The target is a bacterial protein containing a relaxase/mobilization nuclease domain, and the sequence used here may be just one domain of it. The binder is an antibody Fv with a heavy chain (HC) and a light chain (LC), each numbered sequentially as shown.

Target sequence: MAYVKMKAIKATVKKVMDYILQEEKVGAKNLVYGHEVTPEFADLEFEMTIENSKRAKGDYSKVGGKENLAYHLIQSFNLKDKVSPELAHEIGKKLAEQFTKGDYEFVVSTHTDTDHLHNHIVINAYSHKT

Starting design: VH: QVQLVQSGAEVKKPGSSVKVSCKASGGNMKFGLYSWVRQAPGQGLEWMGGIFLYRKATNYAQKFQGRVTITADESTSTAYMELSSLRSEDTAVYYCARTNPGPYRRNPEDVWGQGTMVTVSS VL: QSVLTQPPSVSGAPGQRVTISCTGGNSNSGYRDYVHWYQQLPGAAPKLLIYGKKRRFSGVPDRFSGSQSGTSASLAITGLQADDEADYYCQSMEGRDARLFFGGGTQLTVL

The site is an acid-rich helix on the target, bearing D43, L44, E45, E47, M48, T49 and E51, together with loop residues including E36, T38, E40, F41, E105 and H128. Every structure and change in binding described here comes from computation, and none has been measured. Each variant is built on the current lead, the best design so far, and compared with it.

What does HC F31I/Y104F do to the starting design?

Prediction: The pair is very harmful. In the starting design, HC F31 in CDR-H1 lies against target L44, E47, M48 and E51, and HC Y104 in CDR-H3 rests on target E45. The variant has no reliable pose, so the loss cannot be traced to either the missing ring or the missing hydroxyl. The starting design remains the lead.

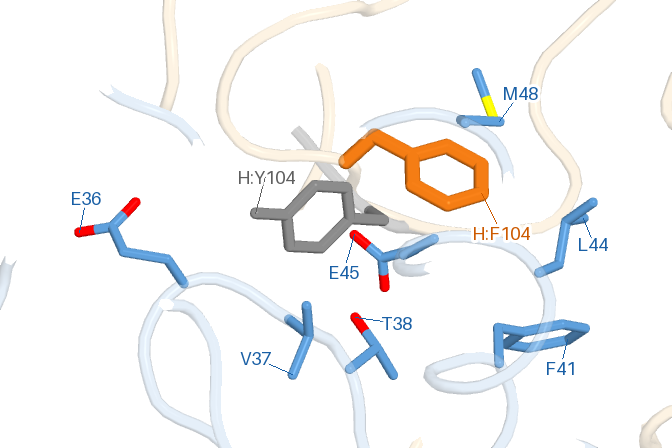
HC Y104F near target T38, F41, E45 and M48, with the old side chain gray, the new one orange and target residues blue. Dashes in these pictures mark polar contacts in a single prediction; the description keeps to bonds found in a majority of the models.

How does HC P103L fare?

Prediction: It is harmless, but no improvement. This CDR-H3 proline touches target F41, whereas leucine reaches E45 and M48. LC Y34 and M93 pick up target T38 and F41, while HC Y104 and R106 let go of E45 and E36. The gains and losses appear to cancel, and proline stays.

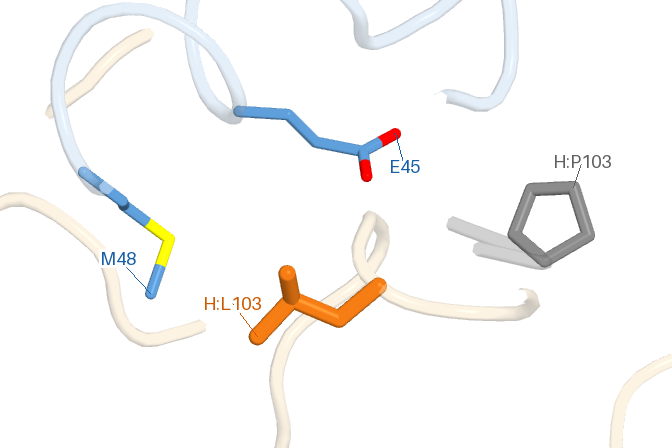
HC P103L with target E45 and M48, the old binder overlaid on the new pose.

What about HC F52L, in CDR-H2?

Prediction: This variant is superior by the score and becomes the current lead. Phenylalanine contacts target L44, and leucine contacts both L44 and F41. The pose shifts: HC R55 settles against target F41, HC P103 moves from F41 to T38, and LC R96 gains contact with E40 while losing its salt bridge to D18. The smaller side chain may let the antibody sit better around this hydrophobic patch.

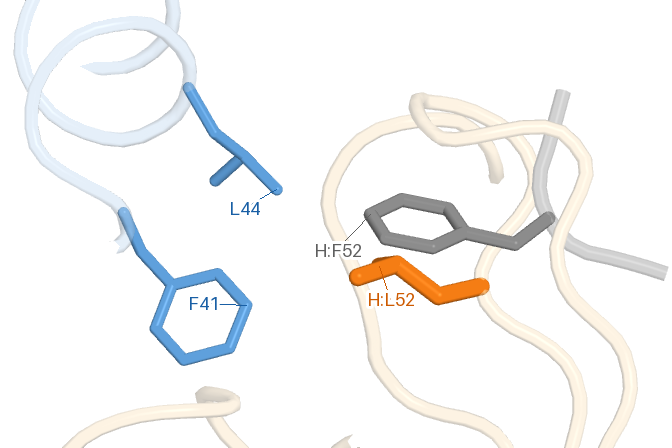
HC F52L with target F41 and L44.

Does HC P103Y make a difference?

Prediction: The substitution is neutral. Tyrosine keeps proline's contact with target T38 and adds a backbone hydrogen bond to it. LC R96 regains target D18, and HC R106 loses E36. The position seems tolerant of larger residues, but the lead is unchanged.

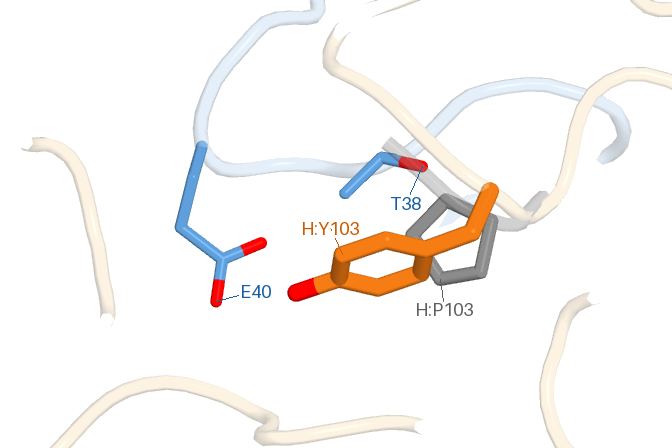
HC P103Y with target T38 and E40.

What happens with HC P101K?

Prediction: It is far inferior by the score and is dropped. This CDR-H3 proline sits against target F41, and with lysine no dependable pose emerges. A flexible, charged side chain is probably a poor replacement for a compact ring beside an aromatic residue, even on an acidic target.

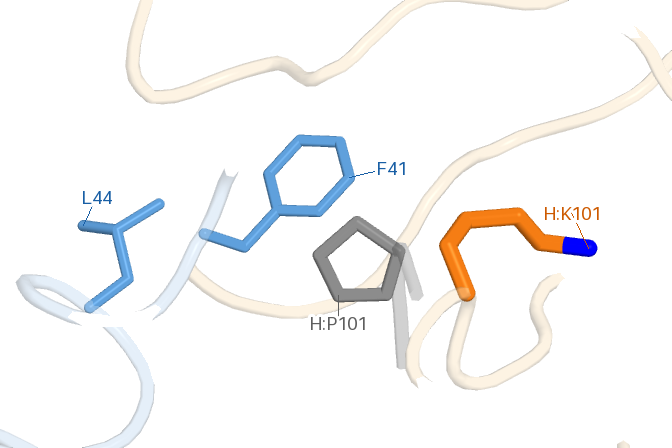
HC P101K with target F41 and L44.

How does HC F31M combined with LC S29T compare?

Prediction: The combination is harmful and is not kept. Methionine retains the phenylalanine's contacts with target L44, E47 and M48 but not E51, and HC P101 gains L44. LC position 29, in CDR-L1, has no lasting target contact either way. A flat ring may cover the helix better, though neither substitution is tested alone.

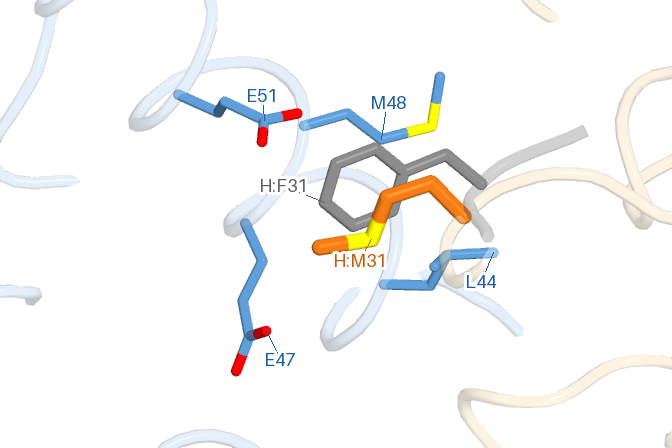
HC F31M with target L44, E47, M48 and E51.

What is the effect of HC Y54R/G102H?

Prediction: The variant is much inferior to the lead, which stands. HC Y54 in CDR-H2 lies on target D43 and L44 and hydrogen-bonds to E47; arginine instead forms salt bridges with E36 and E45. HC G102 only grazes the target, while histidine touches E40 and bonds to its backbone. The pose shifts, and HC F31, R55 and R106 lose target L44, F41 and E36, respectively. The new salt bridges apparently do not make up for the disrupted packing.

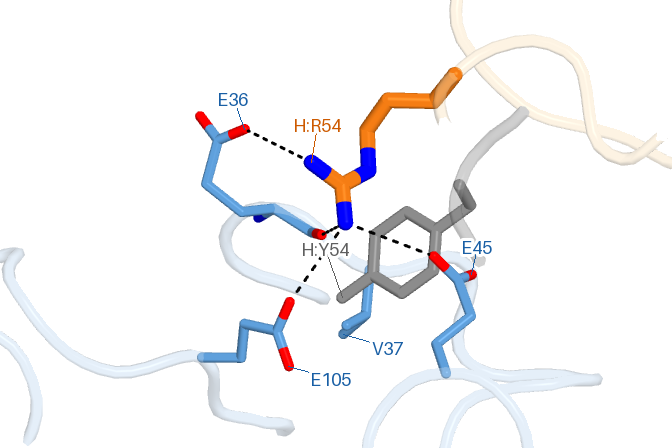
HC Y54R with target E36, V37, E45 and E105, the old binder overlaid on the new pose.

And HC G102N on its own?

Prediction: It proves harmful, so glycine stays. Where glycine just brushes target T38, F41 and E45, asparagine hydrogen-bonds to T38 and E45 and presses on F41 and E45. HC R105 gains a salt bridge to target E45, and HC R106 loses E36. These mostly added contacts do not explain the result; the loop may need glycine's backbone freedom.

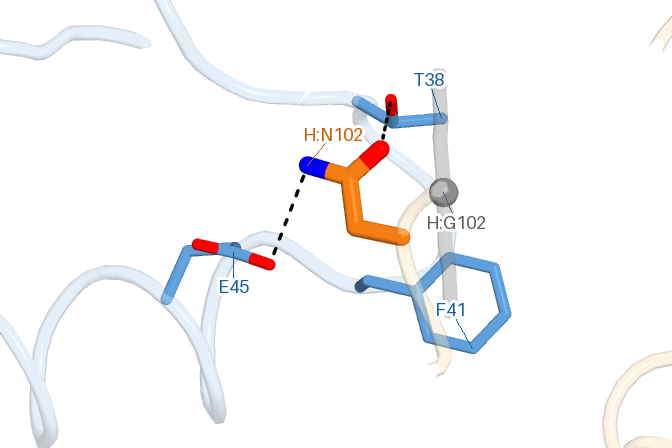
HC G102N with target T38, F41 and E45.

What comes of HC Y104R/R105W?

Prediction: By the score, this pair is inferior and is set aside. In the lead, HC Y104 rests on target V37 and T38, with a backbone hydrogen bond to T38; arginine bonds only to the V37 backbone. HC R105 contacts target M48 and pairs with E105, while tryptophan finds no stable partner. HC P101 gains target L44 and HC R106 bonds to T49, but these seem not to offset the losses.

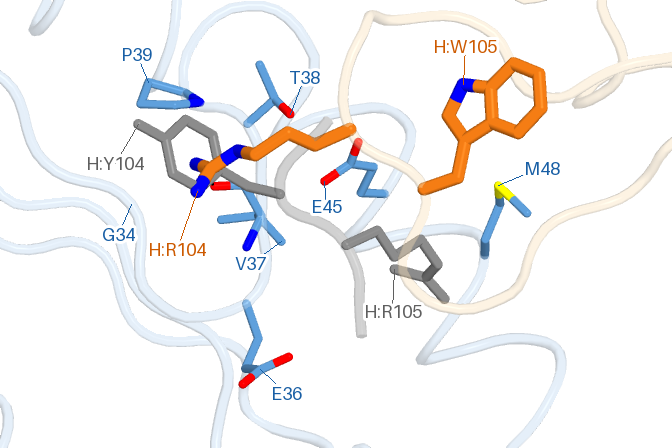
HC Y104R/R105W with target V37, T38, E45 and M48.

Does HC R106T matter?

Prediction: The change is harmless and leaves the lead in place. This CDR-H3 arginine leans on target E36 and H128, whereas threonine scarcely reaches H128. Those contacts seem to contribute little in this pose.

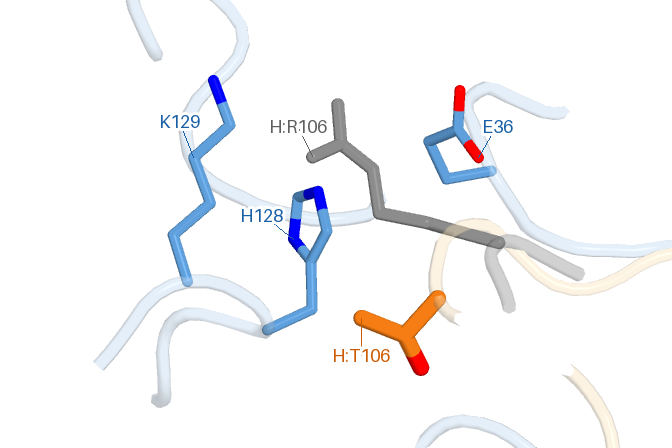
HC R106T with target E36, H128 and K129.

How does HC P101L do?

Prediction: Leucine is harmful here and is not adopted. It keeps proline's contact with target F41 and adds L44, and LC R96 recovers its salt bridge to D18, so the contacts do not account for the decline. Since lysine also does poorly, proline may matter for the shape it gives the loop.

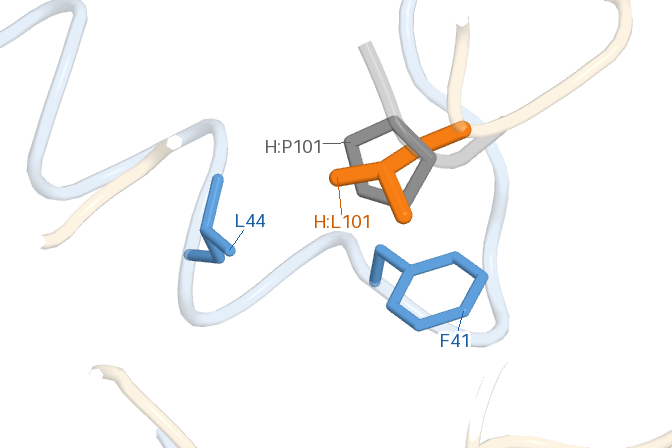
HC P101L with target F41 and L44.

What follows from HC R55N/P101I?

Prediction: The variant is far inferior, and the lead holds. HC R55 in CDR-H2 forms a salt bridge with target D43, bonds to the E40 backbone and lies against F41, which HC P101 also touches. With both replaced, no convincing pose is found. Other replacements of the proline are harmful alone, so asparagine's share is unclear.

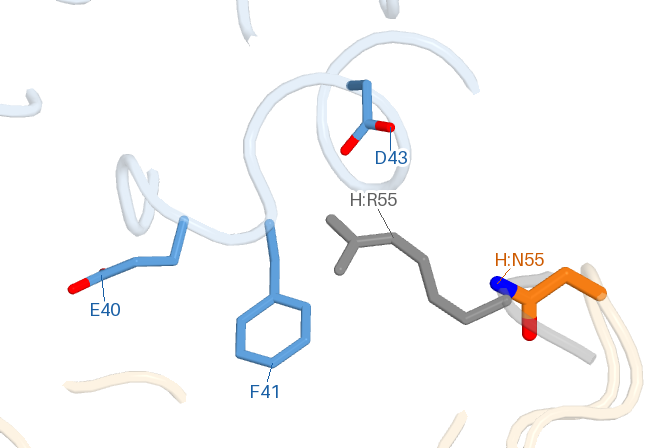
HC R55N with target E40, F41 and D43, the variant overlaid on the earlier design's pose.

Where does HC L52I/R106W land?

Prediction: These substitutions are strongly harmful together and are discarded. Isoleucine keeps target L44 but loses leucine's contact with F41. Tryptophan leaves arginine's partners, target E36 and H128, for F41 and L44. The pose shifts, and despite new contacts from HC R55 and G102, HC F31 loses target L44, HC Y54 loses its bond to E47, and HC P103 loses T38. The bulky ring may be displacing residues that already serve this patch, though isoleucine could also contribute.

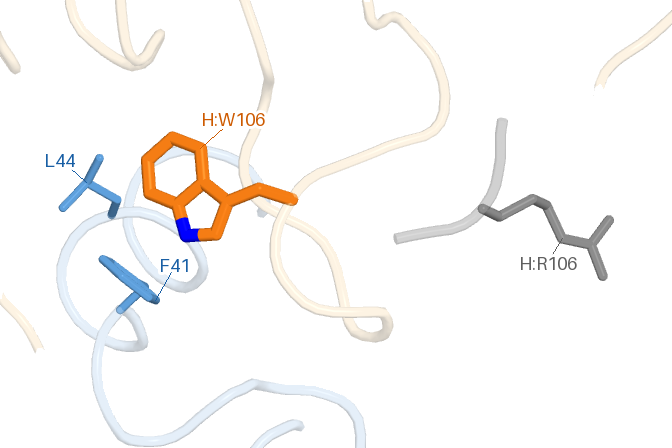
HC R106W with target F41 and L44, the old binder overlaid on the new pose.

What if the substitution is HC R55E?

Prediction: It is severely harmful, and the lead is retained. Arginine engages target E40, F41 and D43, while the glutamate variant has no trustworthy pose. A negative charge beside E40 and D43 would be expected to repel them.

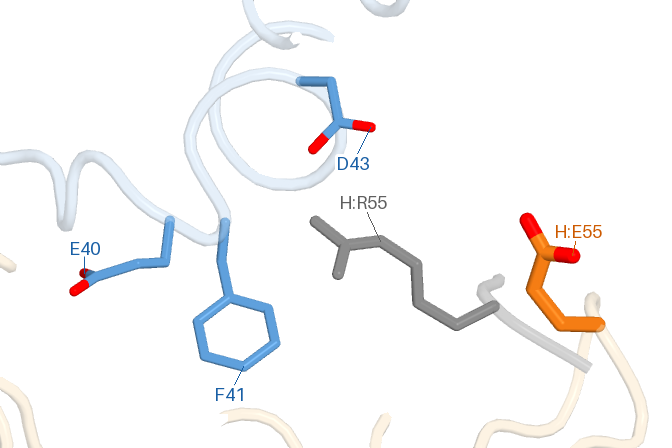
HC R55E with target E40, F41 and D43, the variant overlaid on the earlier design's pose.

How about HC R55Y with LC Y31F?

Prediction: The pair is helpful and becomes the current lead. Tyrosine gives up arginine's salt bridge to target D43 and its bond to the E40 backbone, but it hydrogen-bonds to D43 and lies across F41, D43 and L44. In CDR-L1, LC Y31 touches target V32, P39 and E40, while phenylalanine makes no lasting contact. A ring with a hydroxyl plausibly suits this part-hydrophobic, part-acidic spot, although the two effects are not separated.

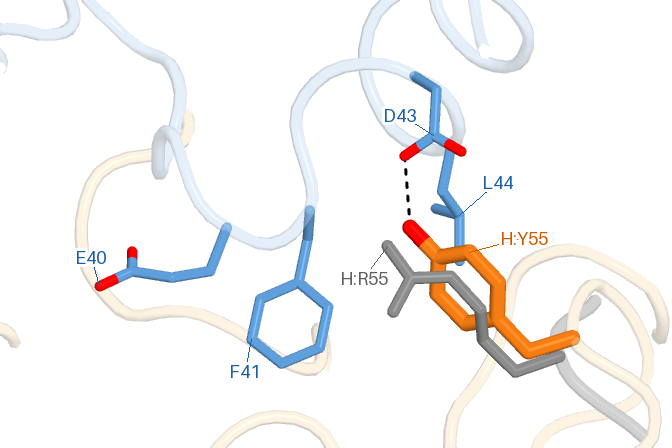
HC R55Y with target E40, F41, D43 and L44.

What does HC N28K/P101W bring?

Prediction: It is markedly inferior by the score and is not carried forward. HC N28 in CDR-H1 touches and hydrogen-bonds to target E51, but lysine has no steady partner despite its complementary charge. Tryptophan loses proline's contact with target F41 and only skims E40. The antibody takes a different pose, consistent with the sensitivity of HC position 101, though lysine may share the responsibility.

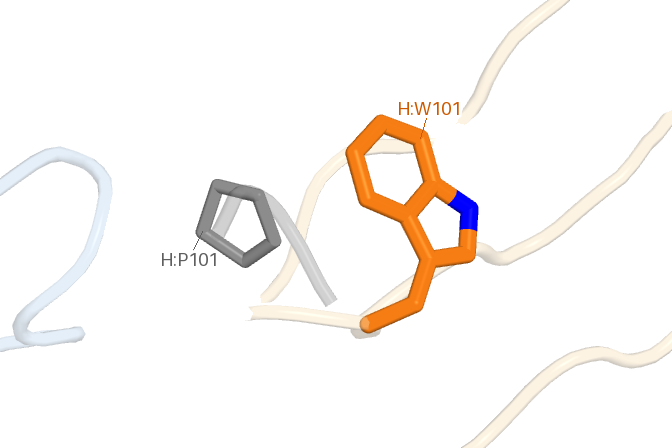
HC P101W, the old binder overlaid on the new pose, with no target residue near enough to draw.

What is the result of HC G32Y/Y104R?

Prediction: This variant is superior and takes over as the lead. Glycine in CDR-H1 has no steady contact, whereas tyrosine reaches target M48. At HC position 104, arginine exchanges tyrosine's contacts with target T38 for packing and a salt bridge with E45. The HC P103 backbone now bonds to target T38, and HC R106 bonds to T49 and pairs with E105. Meanwhile HC F31 loses target E51, HC L52 loses L44, and HC R105 loses a bond to the E45 backbone. HC Y104R also appears in an inferior variant, so its value may depend on its neighbors, or HC G32Y may supply the gain.

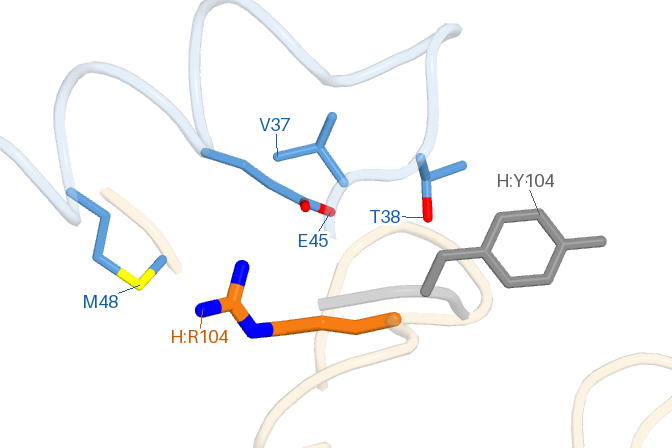
HC Y104R with target V37, T38, E45 and M48.

The best design overall carries HC G32Y/F52L/R55Y/Y104R and LC Y31F. It is predicted to be far superior to the starting design, with a confidently modelled interface.

Final design: VH: QVQLVQSGAEVKKPGSSVKVSCKASGGNMKFYLYSWVRQAPGQGLEWMGGILLYYKATNYAQKFQGRVTITADESTSTAYMELSSLRSEDTAVYYCARTNPGPRRRNPEDVWGQGTMVTVSS VL: QSVLTQPPSVSGAPGQRVTISCTGGNSNSGFRDYVHWYQQLPGAAPKLLIYGKKRRFSGVPDRFSGSQSGTSASLAITGLQADDEADYYCQSMEGRDARLFFGGGTQLTVL

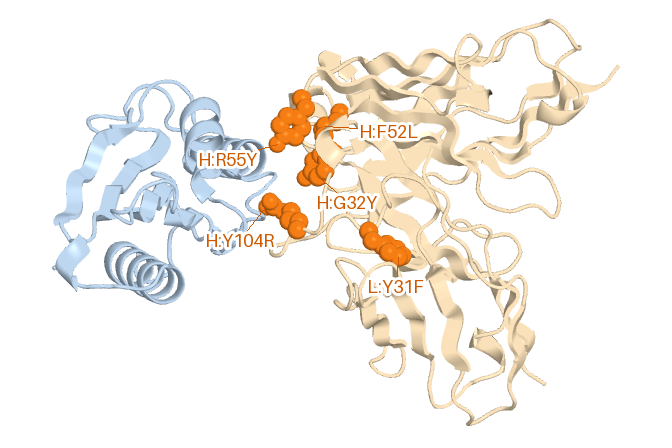
The whole final complex, with the target pale blue, the binder pale orange and side chains that differ from the start as orange spheres.

What, then, does this target want from a binder?

The predictions favor covering target F41, L44 and M48 with rings while giving the surrounding acids polar partners. HC F31 and Y32 provide aromatic cover on the helix. HC Y54 and Y55 both pack on it and hydrogen-bond to target E47 and D43, respectively, and HC N28 bonds to E51. At HC position 52, leucine is preferred to phenylalanine, perhaps because it leaves more room.

In CDR-H3, the predictions favor proline at 101, against target F41, and glycine at 102, while position 103 is more forgiving. Arginines pair with acids in the final model: HC R104 with target E45, HC R106 with E105, and LC R96 with D43. They need not all be essential, since HC R106T is neutral in an earlier lead. LC D33 near target E40 and LC R96 near target K14 remain like-charge pairings whose cost is untested.

The predictions argue against an acid at HC position 55, against replacing HC P101 or G102, and against combinations that pull HC F31 and Y54 off their helix contacts. Extra contacts or positive charges alone do not ensure better predicted binding.